# Tuning a nanobody against an ABM domain protein

The target is an ABM domain-containing protein, and the sequence shown may be one domain of it. Its site spans a helical surface, a loop and the strand that follows.

Target sequence: MINIVAKITPNAALFTECKGRLQQMLQPTLAEPGCIRFELYEDLDQQCLFLIEKFASQAALDEHYQQPYVKEVFAFYESALALPVEINKLHMI

Starting nanobody: DVQLVESGGGLVQPGGSLRLSCAASGFTSSVYFMGWFRQAPGKEREFIGTIELNDGRIWYAVSEKGRFTISRDNSKNTLYLQMNSLRPEDTAVYYCARSLFSDLSGRLAYWGQGTLVTVSS

Backbone model:
């Protein structure tokens, strides 16, 4: 089980586009056999986005990263972020 | 074009210290993490730690137990890994990496050819 909280901080001018691209990624990600949880949240005060993710294994996460819809979002990140993506891998207590 | 060149590896006795360097070039932005991972023969890559280039925050793998320190020289665009109290288990090829992701996810990471560290008496 892999639990992730990702913080995405896009450039302000690209916030709405970034949100839309992440929203479009939700349904295909949730359809992946190894995806257990994949939820998108926004913090309007700080103009950043959070993904709350759970995957069955590292192999399942690696498969997710190979999907074309994920690669398109990562390509968009290369020119659209104000800060790099902060990844926190977590254990439930 | 990002280019990362690791140096400073070599043979060191158990209990010794070594400082690795990573010369980075081709950066057009500071919206990335840089850091270190290592790979011993027949083992999976092991995350060591990262620094966020924009604000200087540093994250370490828990397994390092405070023996390794990441630092940088912004004026020379160089990342360092100071390794102390080295053990034979630290023998590996050490890689400098750059990624959009704080855990140096391999899909979007660039890394160099690595520098070999051998800890042996």
């Amino acid at each position: 089980m892999i639990n992730i909280v990702a913080k995405i901080t896009p450039n302000a001018a690209l916030f709405t586009e970034c949100k839309g691209r992440l929203q479009q990624m939700l349904q295909p990600t949730l359809a992946e056999p190894g995806c257990i949880r994949f939820e998108l949240y926004e913090d309007l005060d700080q103009q950043c986005l959070f993904l709350i993710e759970k995957f069955a294994s590292q192999a399942a996460l690696d498969e997710h990263y190979q999907q074309p819809y994920v690669k398109e979002v990562f390509a968009f990140y290369e020119s659209a972020l104000a800060l790099p993506v902060e990844i926190n891998k977590l254990h439930m207590i | 074009d990002v280019q990362l060149v690791e140096s400073g590896g070599g043979l060191v006795q158990p209990g010794g210290s070594l400082r690795l360097s990573c010369a980075a070039s081709g950066f057009t932005s500071s919206v990335y993490f840089m850091g270190w991972f290592r790979q011993a023969p027949g083992k999976e890559r092991e995350f060591i730690g990262t620094i966020e280039l924009n604000d200087g925050r540093i994250w370490y793998a828990v397994s390092e137990k405070g023996r390794f320190t990441i630092s940088r020289d912004n004026s020379k665009n160089t990342l360092y890994l100071q390794m102390n109290s080295l053990r034979p288990e630290d023998t590996a090829v050490y890689y400098c990496a750059r990624s959009l992701f704080s855990d140096l996810s391999g899909r979007l990471a660039y890394w160099g050819q690595g520098t070999l560290v051998t800890v042996s008496s």

Every structure and effect on binding here is a computational judgment of the interface, not a measurement. Numbering is sequential along each chain, not by an antibody scheme.

At the start, the binder's CDR3 lies along target Val85 to Lys89 and reaches helical Tyr65, Phe74, Tyr77 and Glu78. CDR1 and CDR2 meet the target loop around Pro84.

## R57H+D103E

What affinity change is expected for R57H+D103E? None to speak of, so the starting design stays. In CDR2, His57 loses arginine's salt bridge to target Glu86. In CDR3, Glu103 keeps the bridge to target Lys89 but leaves Ile87. The Glu86 bridge may be dispensable, though a new one between binder Arg107 and target Asp62 could compensate.

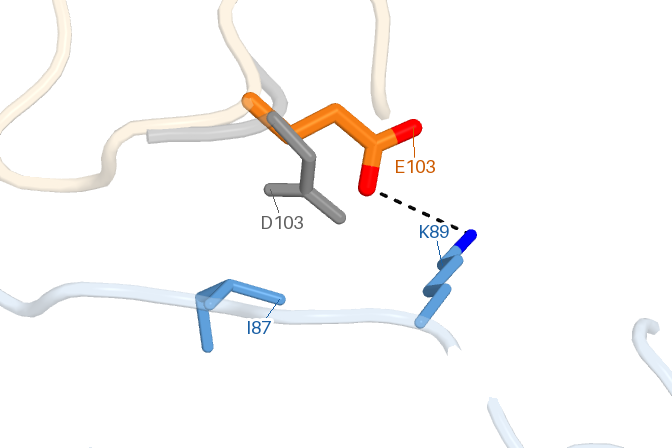
D103E beside target Ile87 and Lys89, with the old side chain gray, the new one orange and target residues blue. In every panel, a dashed line is a polar contact in that particular model; the text goes by what most predictions agree on, which may be fewer bonds.

## N54R+D103L

In short, what should N54R+D103L do to binding? It is expected to diminish it greatly, and the mutant is dropped. It cannot be placed reliably on the target. CDR2's Asn54 only grazes target Leu83, whereas binder Asp103 pairs with Lys89, so losing that negative charge is the likelier cause.

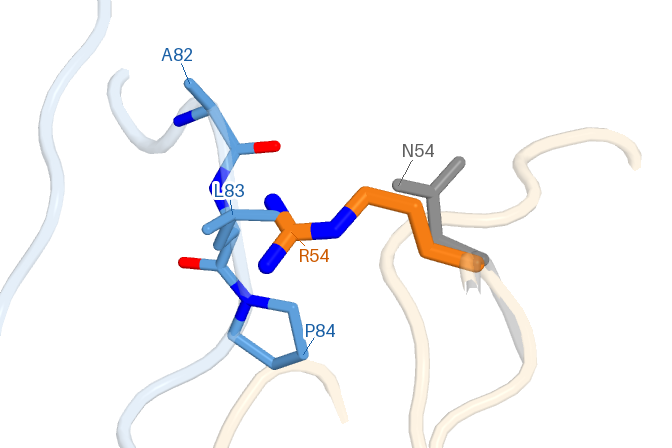
N54R overlaid on the earlier design's pose, near target Ala82, Leu83 and Pro84.

## L100F+F101W

Does L100F+F101W make a weaker binder? Yes, a far weaker one is predicted, with no dependable binding geometry. In the starting design, which stays, CDR3's Leu100 rests against target Tyr77 and Glu78, while Phe101 nestles among Phe74, Tyr77, Val85 and Ile87. Enlarging both may overcrowd this largely hydrophobic patch.

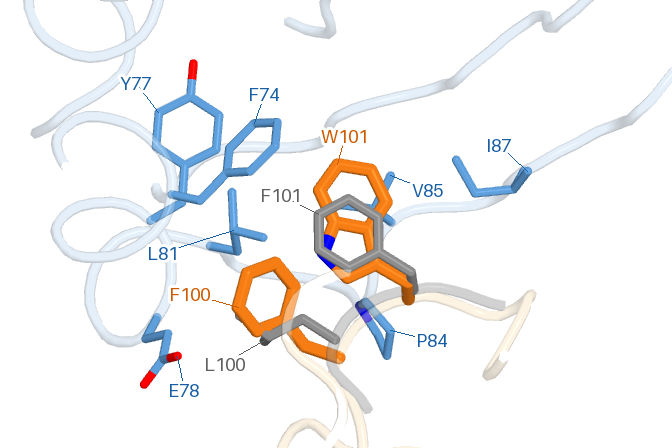
L100F+F101W among target Phe74, Tyr77, Glu78, Val85 and Ile87.

## F33Y+R107P

Would F33Y+R107P bind more weakly or more strongly? More strongly, by prediction, and it becomes the best design so far. CDR1's Tyr33 keeps target Pro84 and adds Val85. CDR3's Pro107 keeps target Tyr65 and adds Phe74. Binder Phe101 also reaches Tyr65, while Arg57 loses its bridge to target Glu86. Proline's nonpolar ring may suit the aromatic surface and stiffen the loop, but neither swap is tested alone.

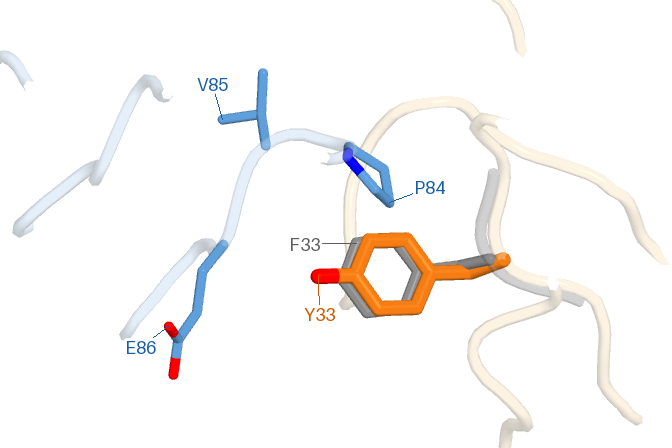
F33Y beside target Pro84, Val85 and Glu86.

## L100P+S102T+P107K

How is affinity expected to change with L100P+S102T+P107K? It falls sharply, and the mutant, its placement uncertain, is set aside. Binder Leu100 and Ser102 normally form backbone hydrogen bonds with target Val85. Proline lacks an amide hydrogen and could disrupt this pairing, though branched Thr102 or charged Lys107 may also hurt.

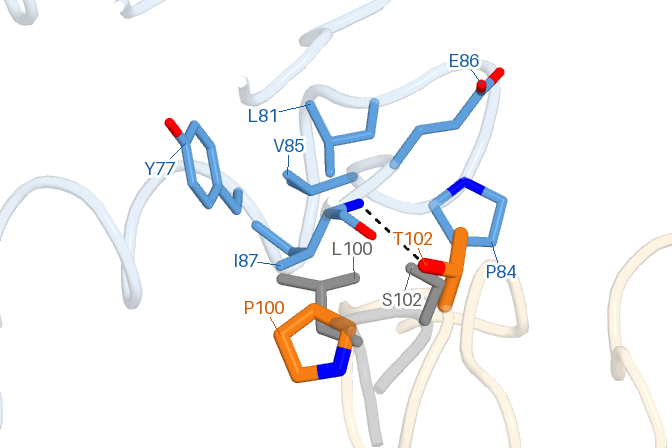
L100P+S102T near target Tyr77, Val85 and Ile87.

## Y33D+S102Y

Briefly, what is the expected effect of Y33D+S102Y? Much diminished binding, so neither swap is kept. No trustworthy complex emerges. Asp33 puts a charge where the binder's ring covered nonpolar target Pro84 and Val85, and Tyr102 may be too bulky where serine hydrogen-bonds to the target backbone at Val85 and Ile87.

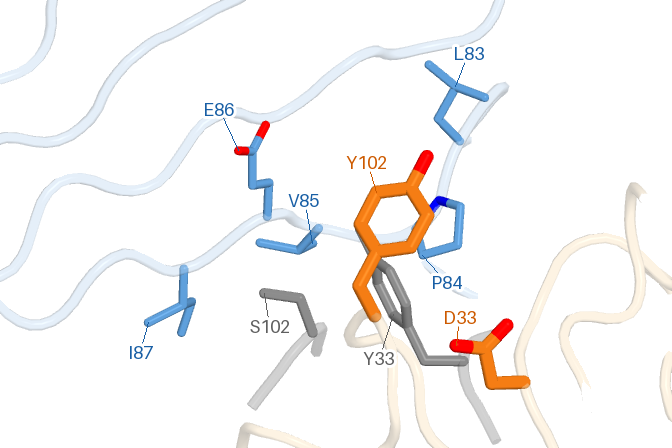
Y33D+S102Y along target Leu83 to Ile87.

## F101Q+D103S

Is F101Q+D103S a weaker binder? Yes, far weaker in the prediction, and it is discarded. Its position on the target is unresolved, but the old contacts suggest why. Gln101 removes the ring lodged between the target's helical aromatics and strand, and Ser103 removes the charge facing target Lys89.

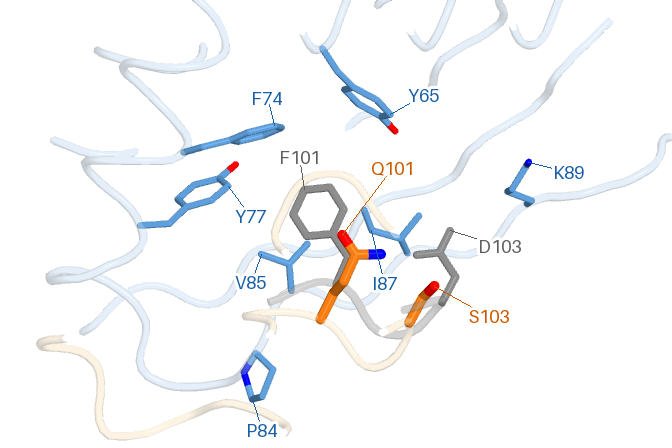
F101Q+D103S with target Tyr65, Phe74, Tyr77, Ile87 and Lys89.

## L100M+F101W

Would L100M+F101W weaken or strengthen binding? Probably neither: predicted binding is roughly equal, and the best design so far stands. Binder Met100 preserves the Tyr77 contact and backbone bond to Val85, and adds target Glu78. Binder Trp101 gives up Tyr77 but hydrogen-bonds to target Tyr65. Tryptophan can therefore fit, suggesting that L100F+F101W suffered from Phe100 or the combined bulk, although that mutant also lacked Tyr33 and Pro107.

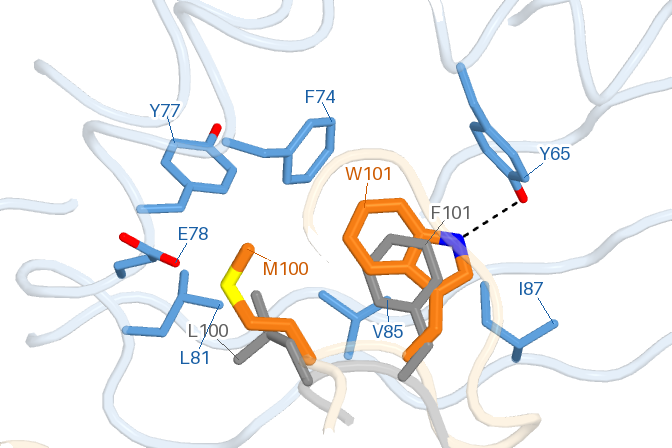
L100M+F101W among target Tyr65, Phe74, Tyr77, Glu78 and Val85.

## V31I+Y32M+F101R

What affinity change is expected for V31I+Y32M+F101R? A decrease, so the swaps are left behind. In CDR1, Ile31 adds target Ala82 to its loop contacts, and Met32 stays peripheral, like the tyrosine before it. Binder Arg101 hydrogen-bonds to target Tyr65 but loses Tyr77 and Val85. A charge probably suits this hydrophobic patch poorly.

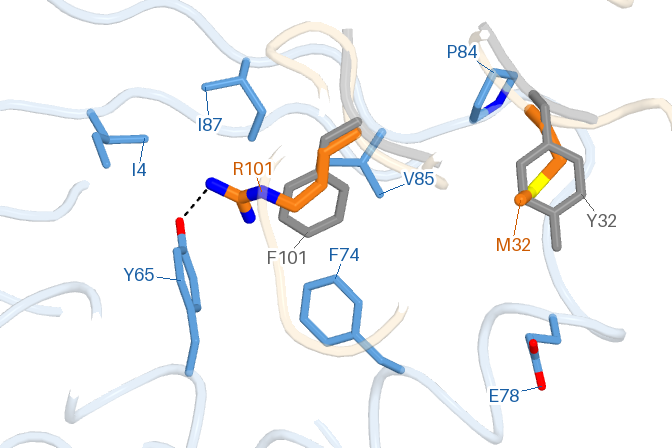
Y32M+F101R near target Tyr65, Phe74, Glu78, Pro84 and Ile87.

## Y33W+F101W+S102R

What should Y33W+F101W+S102R do? It is expected to diminish binding greatly and is rejected. Binder Trp33 loses target Val85, and Trp101 loses Tyr77. Arg102 forfeits serine's hydrogen bonds to the target backbone, and binder Leu100 loses its own. Since Trp101 is tolerated beside Met100, the broken backbone pairing is the leading suspect.

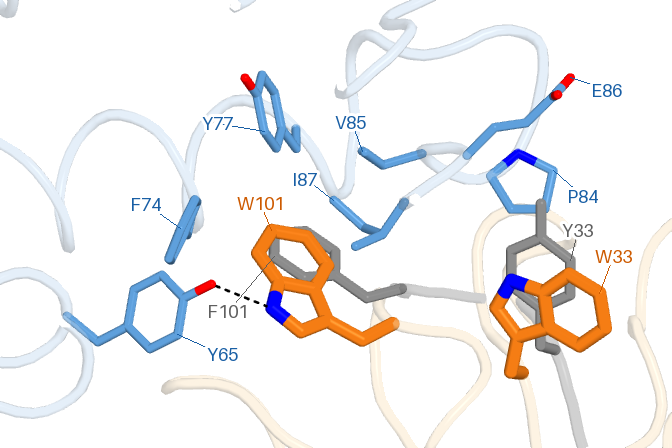
Y33W+F101W with target Tyr65, Phe74, Tyr77, Pro84 and Val85.

## D103L+P107W+L108K

Does D103L+P107W+L108K weaken the binder? Yes, predicted binding drops steeply, and the mutant is dropped without a credible docked arrangement. Binder Leu103 cannot form the salt bridge to target Lys89, Trp107 may crowd Tyr65 and Phe74, and Lys108 brings charge where CDR3's leucine lay against target Phe74 and Glu78.

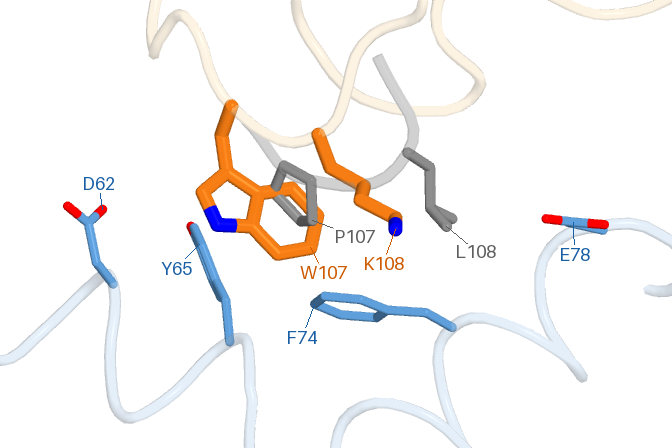
P107W+L108K overlaid on the earlier design's pose, near target Asp62, Tyr65, Phe74 and Glu78.

## S102L+P107A+L108K

Would S102L+P107A+L108K bind more weakly or more strongly? Far more weakly, the prediction says, so it is not kept. With no reliable complex, the reasons are inferred: binder Leu102 may obstruct the backbone pairing, while Ala107 and Lys108 offer less hydrophobic cover for target Phe74.

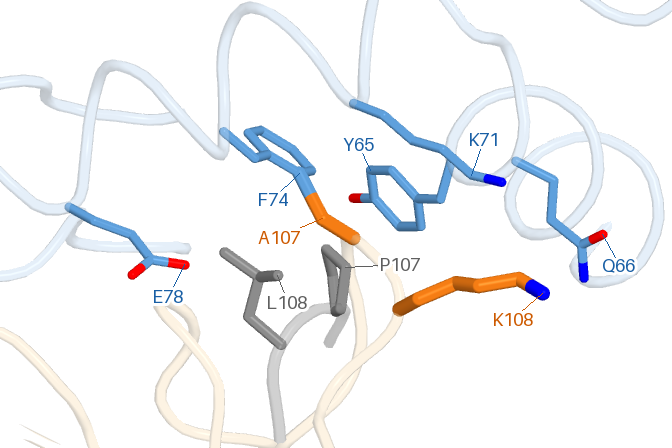
P107A+L108K near target Tyr65, Lys71, Phe74 and Glu78.

## L100G+P107E

What is the expected affinity change for L100G+P107E? A large decrease, leaving the best design so far in place. How this mutant would sit is unclear. Binder Gly100 removes the side chain that meets target Tyr77 and may loosen CDR3, while Glu107 would present a charge to aromatic Tyr65 and Phe74.

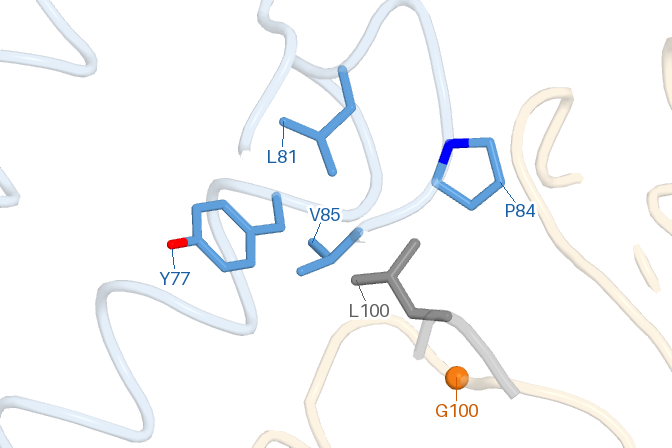
L100G overlaid on the earlier design's pose, near target Tyr77, Leu81, Pro84 and Val85.

## Y33F+N54R+L104F

Put briefly, how should Y33F+N54R+L104F affect binding? It is expected to enhance it greatly, making this the best design so far. The restored binder Phe33 keeps target Pro84 but loses Val85. Binder Arg54, like asparagine, only brushes Ala82 and Leu83, and CDR3's position 104 has no lasting target contact before or after. These contacts do not explain the gain. Arg54's presence here does point to D103L as the problem in N54R+D103L.

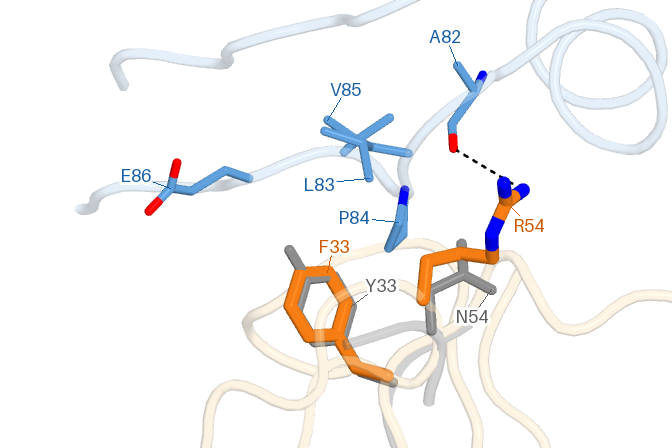
Y33F+N54R along target Ala82 to Glu86.

## Y32W+F33L+R57Y

Does Y32W+F33L+R57Y make a weaker binder? Yes, by prediction, and it is not carried forward. Binder Trp32 gains target Glu78, Leu33 still meets Pro84, and Tyr57 loses a glancing contact with Glu86. Elsewhere, binder Glu52 and Leu100 leave target Pro84, and Phe101 leaves Tyr65, suggesting that the swaps unsettle neighboring packing.

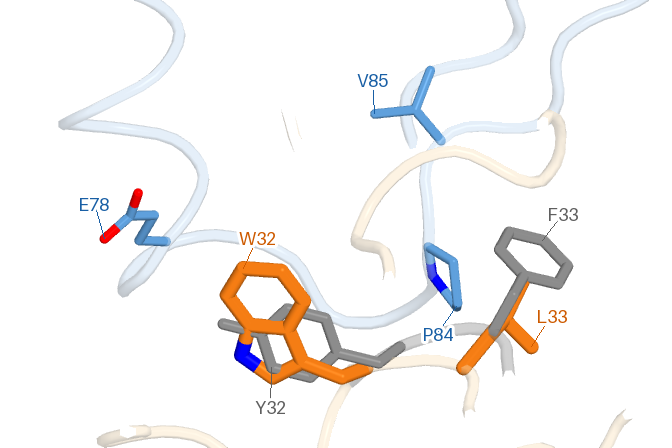
Y32W+F33L beside target Glu78, Pro84 and Val85.

## R54V+F101I+S102K

Would R54V+F101I+S102K weaken or strengthen binding? It is predicted to weaken it severely and is set aside. Binder position 54 remains marginal. Ile101 holds target Phe74 and Ile87 but loses Tyr65, Tyr77 and Val85, and Lys102 loses serine's hydrogen bonds. A new salt bridge from binder Arg98 to target Glu78 apparently cannot compensate.

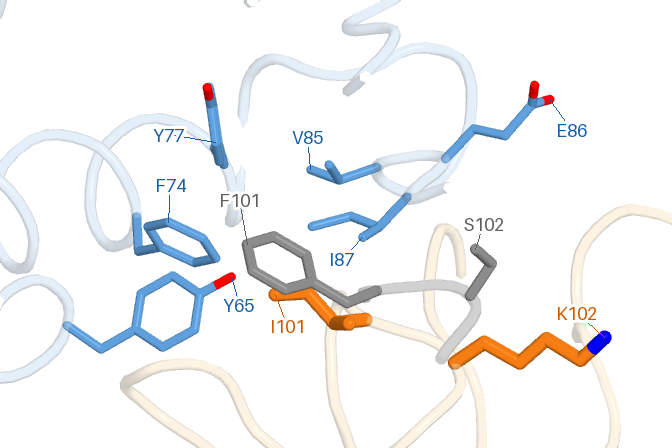
F101I+S102K among target Tyr65, Phe74, Tyr77, Val85 and Ile87.

## What the target wants

The best design overall comes from Y33F+N54R+L104F and differs from the start by N54R+L104F+R107P. It is predicted to bind far better than the start, with moderate confidence in the modelled interface.

Final sequence: DVQLVESGGGLVQPGGSLRLSCAASGFTSSVYFMGWFRQAPGKEREFIGTIELRDGRIWYAVSEKGRFTISRDNSKNTLYLQMNSLRPEDTAVYYCARSLFSDFSGPLAYWGQGTLVTVSS

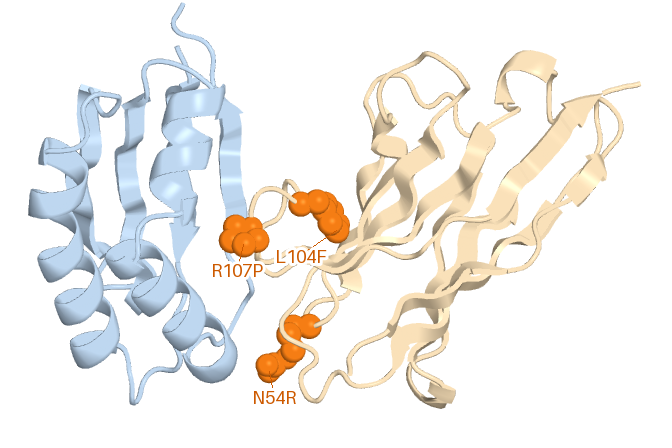
The final complex, with the target pale blue, the binder pale orange and side chains that differ from the start as orange spheres.

The predictions favor a CDR3 that pairs its backbone with target Val85 and Ile87 while covering the nearby aromatics. Because swaps always come in groups, preferences at single positions are inferences.

On the binder, position 100 suits leucine or methionine against target Tyr77. Position 101 suits an aromatic ring among target Tyr65, Phe74, Val85 and Ile87. Small serine is favored at 102, and an acid at 103 to meet target Lys89. Binder Pro107 and Leu108 cover target Phe74, while Val31, Phe33 and Glu52 rest against the target loop around Pro84. Binder Arg54 and Phe104 are worth keeping, though their roles are unexplained.

The predictions disfavor mutants that enlarge Ser102, remove the acid at 103 or the ring at 101, put glycine, proline or phenylalanine at 100, or place lysine at 108.